# A helical minibinder against a DUF302 domain protein

The target, a DUF302 domain-containing protein from Magnetococcales: MIKQVSGDFSSTVEAAKKALADNGFGVLTEIDVSATLKKKLDVEYPKTLILGACNPKLAHQALQFDADIATLMPCNVVVRENAEGQVEVAAINPEIGKTLTSDATMLEVLEQGTQKLRSALNALS

The starting design, a minibinder of 63 residues: DDEEEEVIQQIRINIDVLILLIILAKSGEDSEKIREMIINNLFQLKWLFKILKKIQKEKEEKS

The binder laid two helices across a largely nonpolar site. The target's strands supplied Ile31, Ile50 and Asn76, with helical residues Val33, Leu37 and Lys40 toward one end and Leu72, Ile96 and Leu100 toward the other. None of these binders was made or assayed, so every structure and outcome is a prediction. Each design was built on, and compared with, the best one so far, called the template.

## Q9S + F43I

Binder Gln9, in the first helix, lay against target Ile2, and Phe43, in the second, against target Thr71. Our model estimated that Q9S + F43I left binding about the same, and the template stayed. Ser9 only grazed Ile2, while Ile43 still met Thr71, suggesting that this contact did not need an aromatic ring.

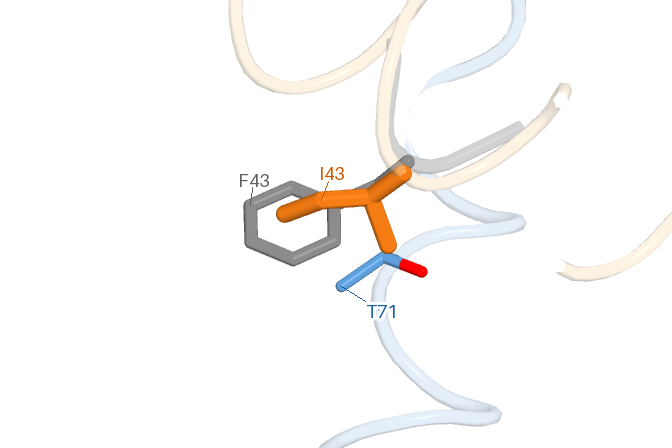
F43I beside target Thr71, with the old side chain in gray, the new one in orange and target residues in blue. In every panel, a dashed line is a polar contact in that particular model; the discussion ignores those that don't recur across predictions.

## L48V + K50Q

In the binder's second helix, Leu48 rested on target Ile92 and Lys50 brushed target Leu100. Modelled against the target, L48V + K50Q gave little change in affinity and was set aside. Val48 met Ile96 instead, and Gln50 remained marginal. One nonpolar contact had apparently replaced another.

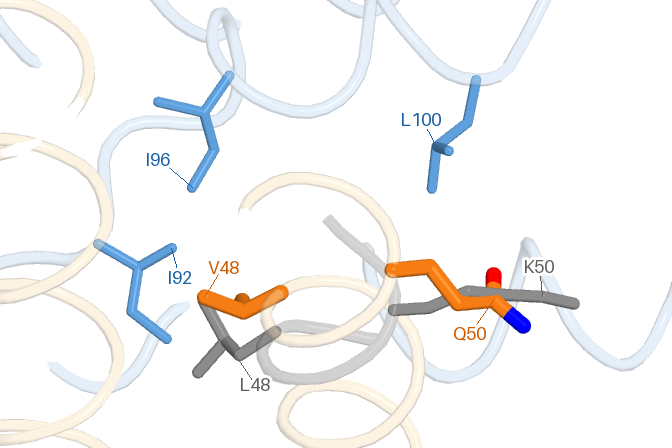
L48V + K50Q with target Ile92, Ile96 and Leu100.

## Q44F + W47K + I51T

Binder Gln44 hydrogen-bonded to the backbone of target Pro74, Trp47 covered target Leu72 and Leu100, and Ile51 met target Ile96, Thr99 and Leu100. Following Q44F + W47K + I51T, the complex was predicted to be less stable, and the template stood. The binder could not be placed reliably. Charged and polar groups facing a nonpolar patch were a plausible cause, though no single change could be blamed.

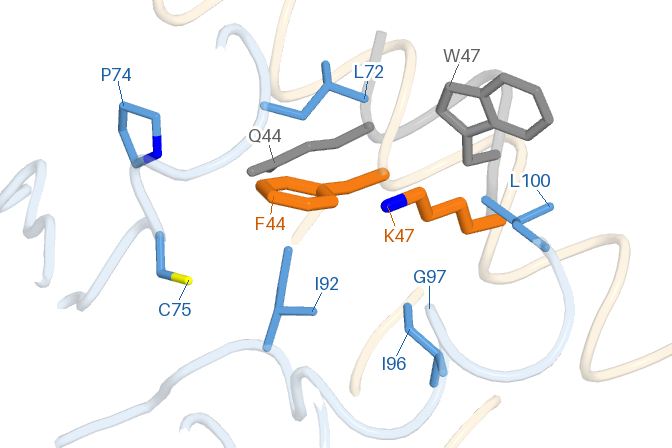
W47K + Q44F among target residues including Leu72, Pro74 and Leu100.

## D16R + N41T

Binder Asp16, in the first helix, formed a salt bridge with target Arg80, while Asn41, in the second, hardly reached target Asn76. Engagement of the D16R + N41T variant was predicted to intensify, and it became the template. Arg16 hydrogen-bonded to target Tyr45, and Thr41 to Asn76. These bonds may have outweighed the lost salt bridge, but their separate contributions were unknown.

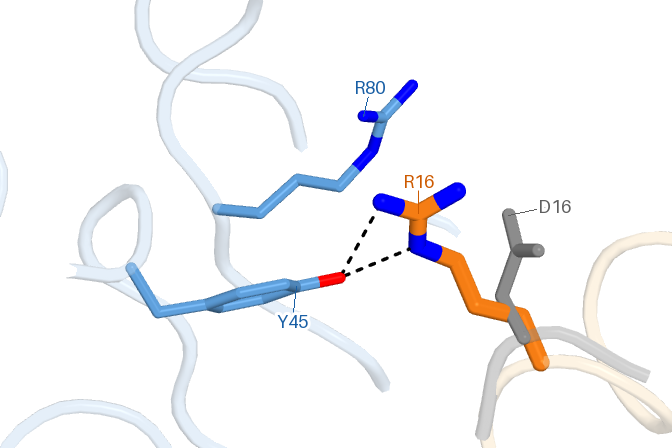
D16R with target Tyr45 and Arg80.

## I51V

In this template, binder Ile51 sat against target Ile96, Gly97 and Leu100. The I51V variant showed improved predicted binding and was carried forward. Val51 kept Ile96 and Leu100, although hydrogen bonds from binder Arg16, Gln44 and Lys54 disappeared. The contacts did not explain the gain; perhaps the smaller side chain fitted a tight space more easily.

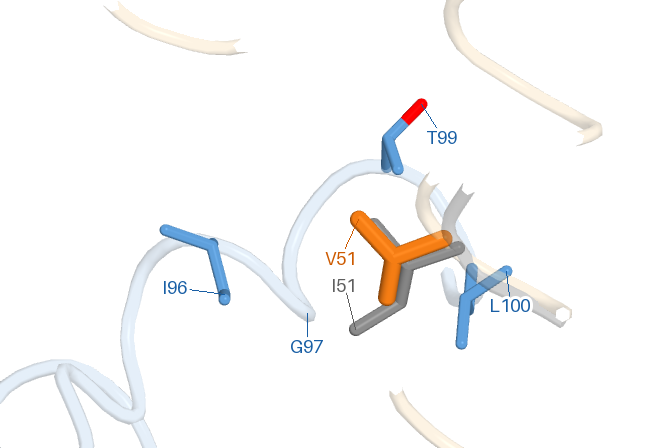
I51V with target Ile96, Gly97, Thr99 and Leu100.

## V7I + L20I + Q44G

Binder Val7 touched target Ile96, Leu20 lay on target Val33 and Tyr45, and Gln44 now rested on target Ile92. Our model estimated that V7I + L20I + Q44G greatly diminished binding, and the changes were dropped. No dependable arrangement emerged. Glycine removes a side chain and tends to weaken helices, but either isoleucine could also have contributed.

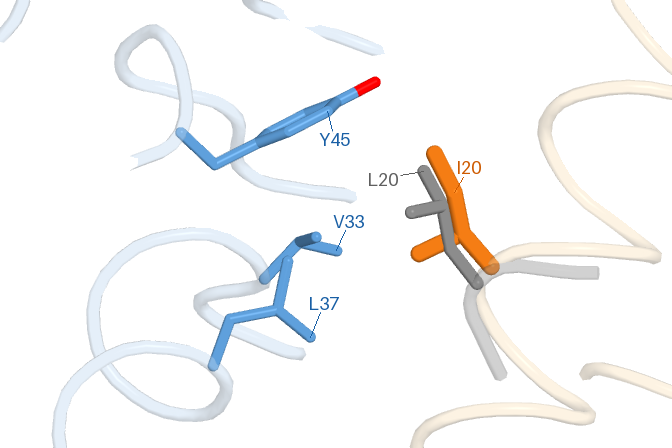
L20I with target Val33, Leu37 and Tyr45.

## E29D

Glu29, in the loop between the binder's helices, lay against target Thr36 and Lys40 and formed a salt bridge with the lysine. Variant E29D had essentially the same computed affinity, so glutamate stayed. The shorter Asp29 touched both residues without the salt bridge, which suggested that the bridge itself added little.

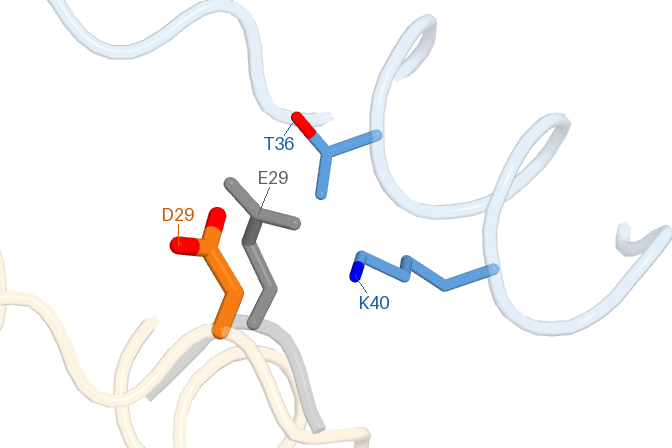
E29D with target Thr36 and Lys40.

## E3L + I19K

Neither Glu3 nor Ile19, in the binder's first helix, had a lasting contact with the target. Following E3L + I19K, the modelled complex was about equally stable, and the template remained. Leu3 reached target Ile96, while Lys19 found no regular partner. The added contact, near the binder's end, may have been too peripheral to matter much.

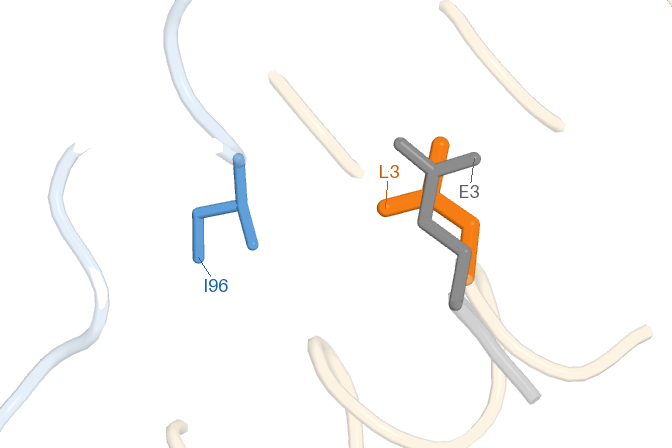
E3L beside target Ile96.

## Q10S

Binder Gln10 hydrogen-bonded to the backbone of target Ala91 and leaned on target Ile92. The Q10S variant's predicted engagement remained steady, and the change was not kept. Ser10 lost that bond and only skimmed Ile92, so the long amide side chain seemed dispensable.

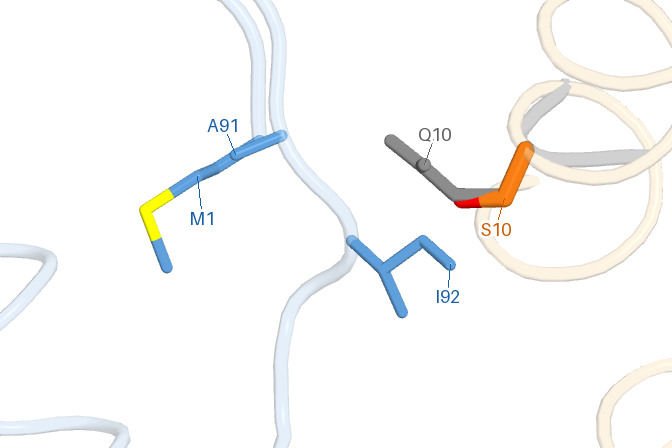
Q10S with target Met1, Ala91 and Ile92.

## I34M + T41E

In the binder's second helix, Ile34 met target Ile31 and Thr41 hydrogen-bonded to target Asn76. The I34M + T41E variant showed sharply reduced predicted binding and was discarded. Its position on the target was uncertain. A longer, charged side chain may have been hard to accommodate beside Asn76, although the methionine's effect was not separated.

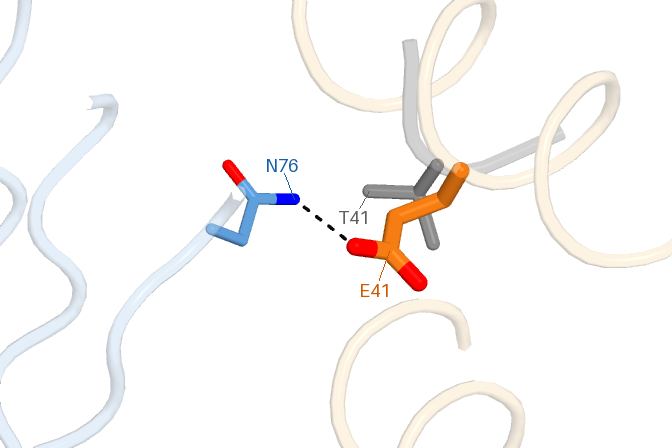
T41E beside target Asn76.

## Q9M + E29I

Binder Gln9 made only glancing contact with target Ile2, while Glu29 touched target Thr36 and paired with target Lys40. Our model estimated that Q9M + E29I diminished binding, leaving the template in place. Met9 settled against Ile2, and Ile29 kept both neighbours without a salt bridge. Since Asp29 had lost that bridge harmlessly, removal of the negative charge or the change at position 9 was a likelier cause.

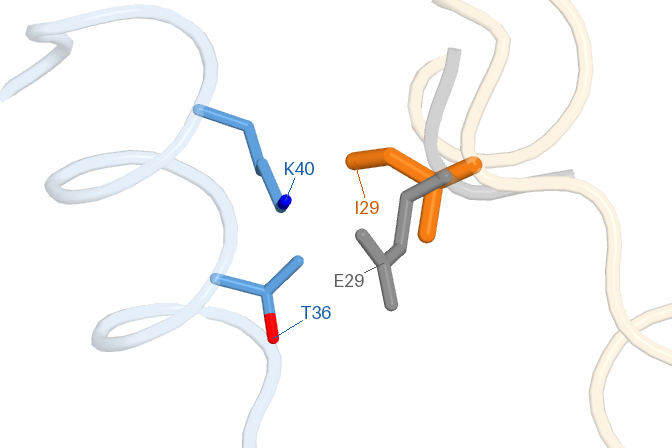
E29I with target Thr36 and Lys40.

## V51L

Binder Val51 nestled against target Ile96 and Leu100. Modelled against the target, V51L gave a large loss in affinity, and valine was retained. No trustworthy binding geometry was found. Leucine is the size of the original isoleucine but branches farther from the backbone, so shape as well as volume probably mattered here.

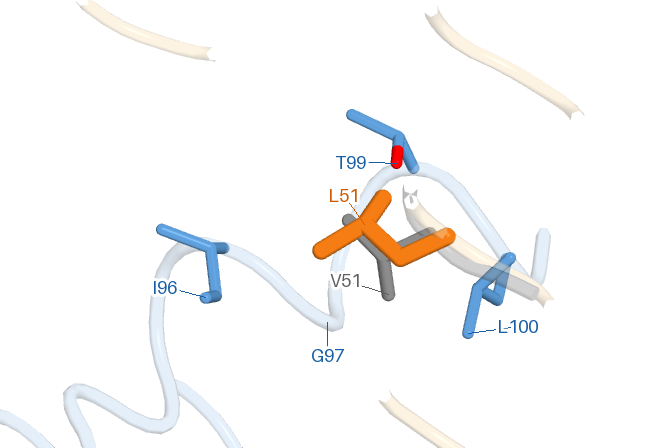
V51L with target Ile96, Gly97, Thr99 and Leu100.

## L20M + N40K + V51I

Binder Leu20 contacted target Val33 and Tyr45, Asn40 lay on target Pro74, and Val51 met target Ile96 and Leu100. Following L20M + N40K + V51I, the complex was predicted to be far less stable, and the template held. The model could not settle on a placement. Ile51 reversed an earlier gain but had been accommodated before, so Met20 or Lys40 in the binder probably contributed.

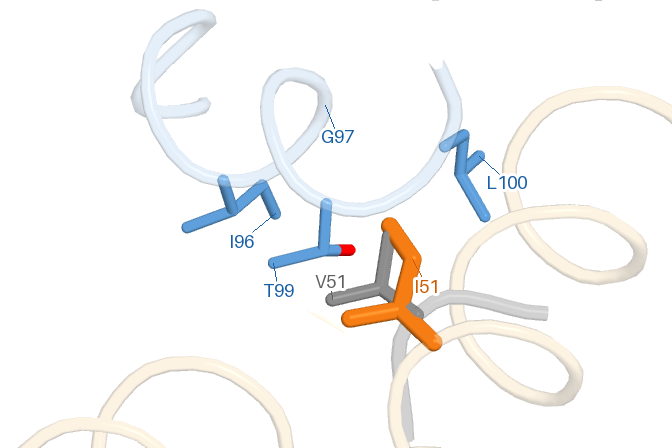
V51I with target Ile96, Gly97, Thr99 and Leu100.

## N14D + L20D + I22L + K50R

Binder Asn14 grazed target Asn76, Leu20 lay on target Val33 and Tyr45, and Ile22 had no consistent partner. Binder Lys50 now touched target Leu100 and formed a salt bridge with target Asp68. Engagement of N14D + L20D + I22L + K50R was expected to intensify, and this design became the template.

Asp20 kept both neighbours and added a hydrogen bond to Tyr45, whose hydroxyl can donate to a carboxylate. The other changed positions behaved much as before. Elsewhere, binder Ile13, Leu21 and Ile23 gained contact with target Ala90, Ile50 and Leu37, respectively. The new bond and wider packing may both have helped, but no change was isolated.

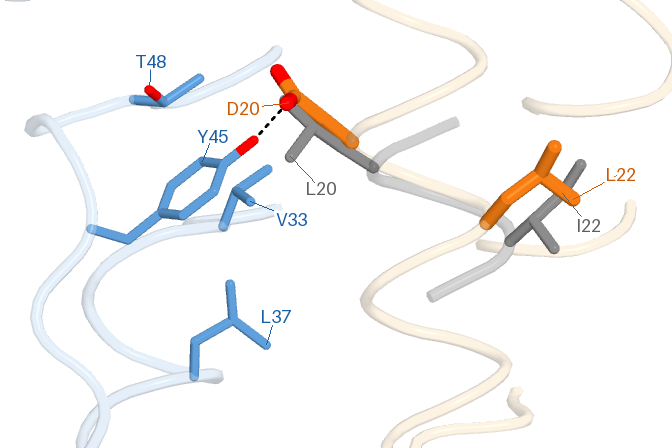
L20D + I22L with target Val33, Leu37, Tyr45 and Thr48.

## E3L + Q10S + Q44I

Binder Glu3 had no stable contact, while Gln10 and Gln44 both rested on target Ile92. The E3L + Q10S + Q44I variant showed improved predicted binding and replaced the template. Leu3 reached target Ile96, Ser10 hydrogen-bonded to the backbone of target Asn93, and Ile44 met target Leu72. Binder Asp14 also gained a hydrogen bond to target Asn76.

E3L and Q10S had appeared in neutral designs, which made the nonpolar pairing of Ile44 with Leu72 an attractive explanation. However, the template had since changed, and the three may have acted together.

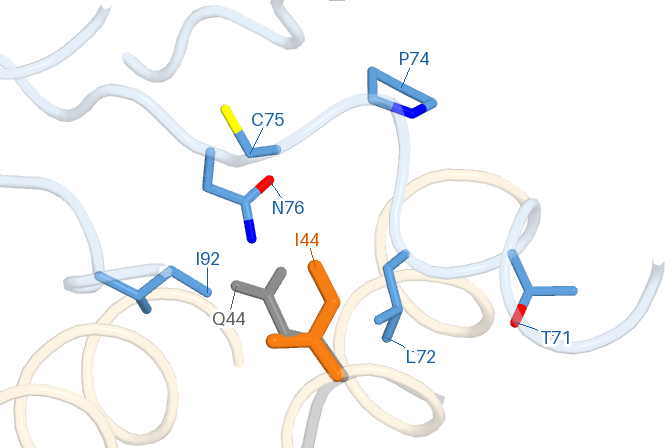
Q44I among target residues including Leu72, Pro74 and Ile92.

## K54R

Lys54, late in the binder's second helix, lay on target Thr99 and Leu100 and hydrogen-bonded to the Thr99 backbone. Our model estimated that K54R scarcely changed binding, so lysine stayed. Arg54 preserved the packing without the bond, suggesting that either long, basic side chain could serve.

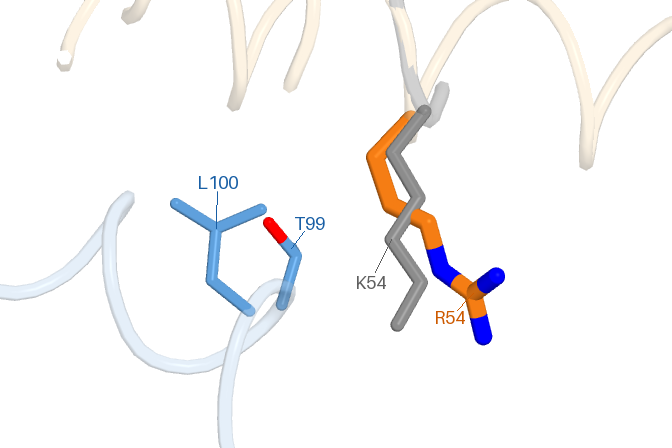
K54R with target Thr99 and Leu100.

## The final design and the target's preferences

The best design combined D16R + N41T, I51V, N14D + L20D + I22L + K50R and E3L + Q10S + Q44I. Its interface was modelled with confidence, and its predicted binding was far better than at the start.

Its sequence: DDLEEEVIQSIRIDIRVLIDLLILAKSGEDSEKIREMIINTLFILKWLFRVLKKIQKEKEEKS

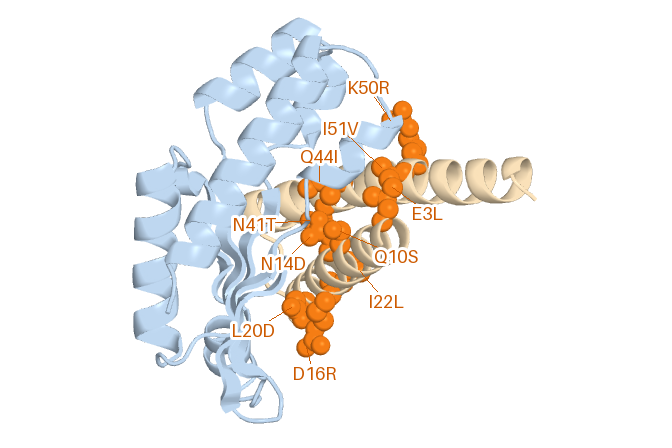
The whole final complex, with the target pale blue, the binder pale orange and side chains that differ from the start as orange spheres.

The predictions favored a nonpolar face on the binder's second helix: Ile44 against target Leu72, the broad ring of Trp47 over target Leu72, Pro94 and Leu100, and Val51 against target Ile96 and Leu100. Position 51 gave the clearest evidence, with small, branched valine preferred to isoleucine and leucine strongly disfavored. Binder Val17, Leu21, Leu24 and Met37, never varied, covered the target's nonpolar surface around Ile31, Val33, Leu37 and Ile50.

Short polar side chains appeared to suit the target's hydrogen-bonding groups, with binder Asp14 and Thr41 at Asn76, and Asp20 at Tyr45, though all arrived alongside other changes. Either acidic residue served at binder position 29, and positions 10, 43, 48 and 54 tolerated the substitutions tried.

Besides Leu51, the predictions argued against combinations that put lysine at binder position 40 or 47, glutamate at 41, glycine or phenylalanine at 44, threonine at 51, isoleucine or methionine at 20, or isoleucine at 29. Those cautions applied to the combinations, since none of these changes was modelled alone.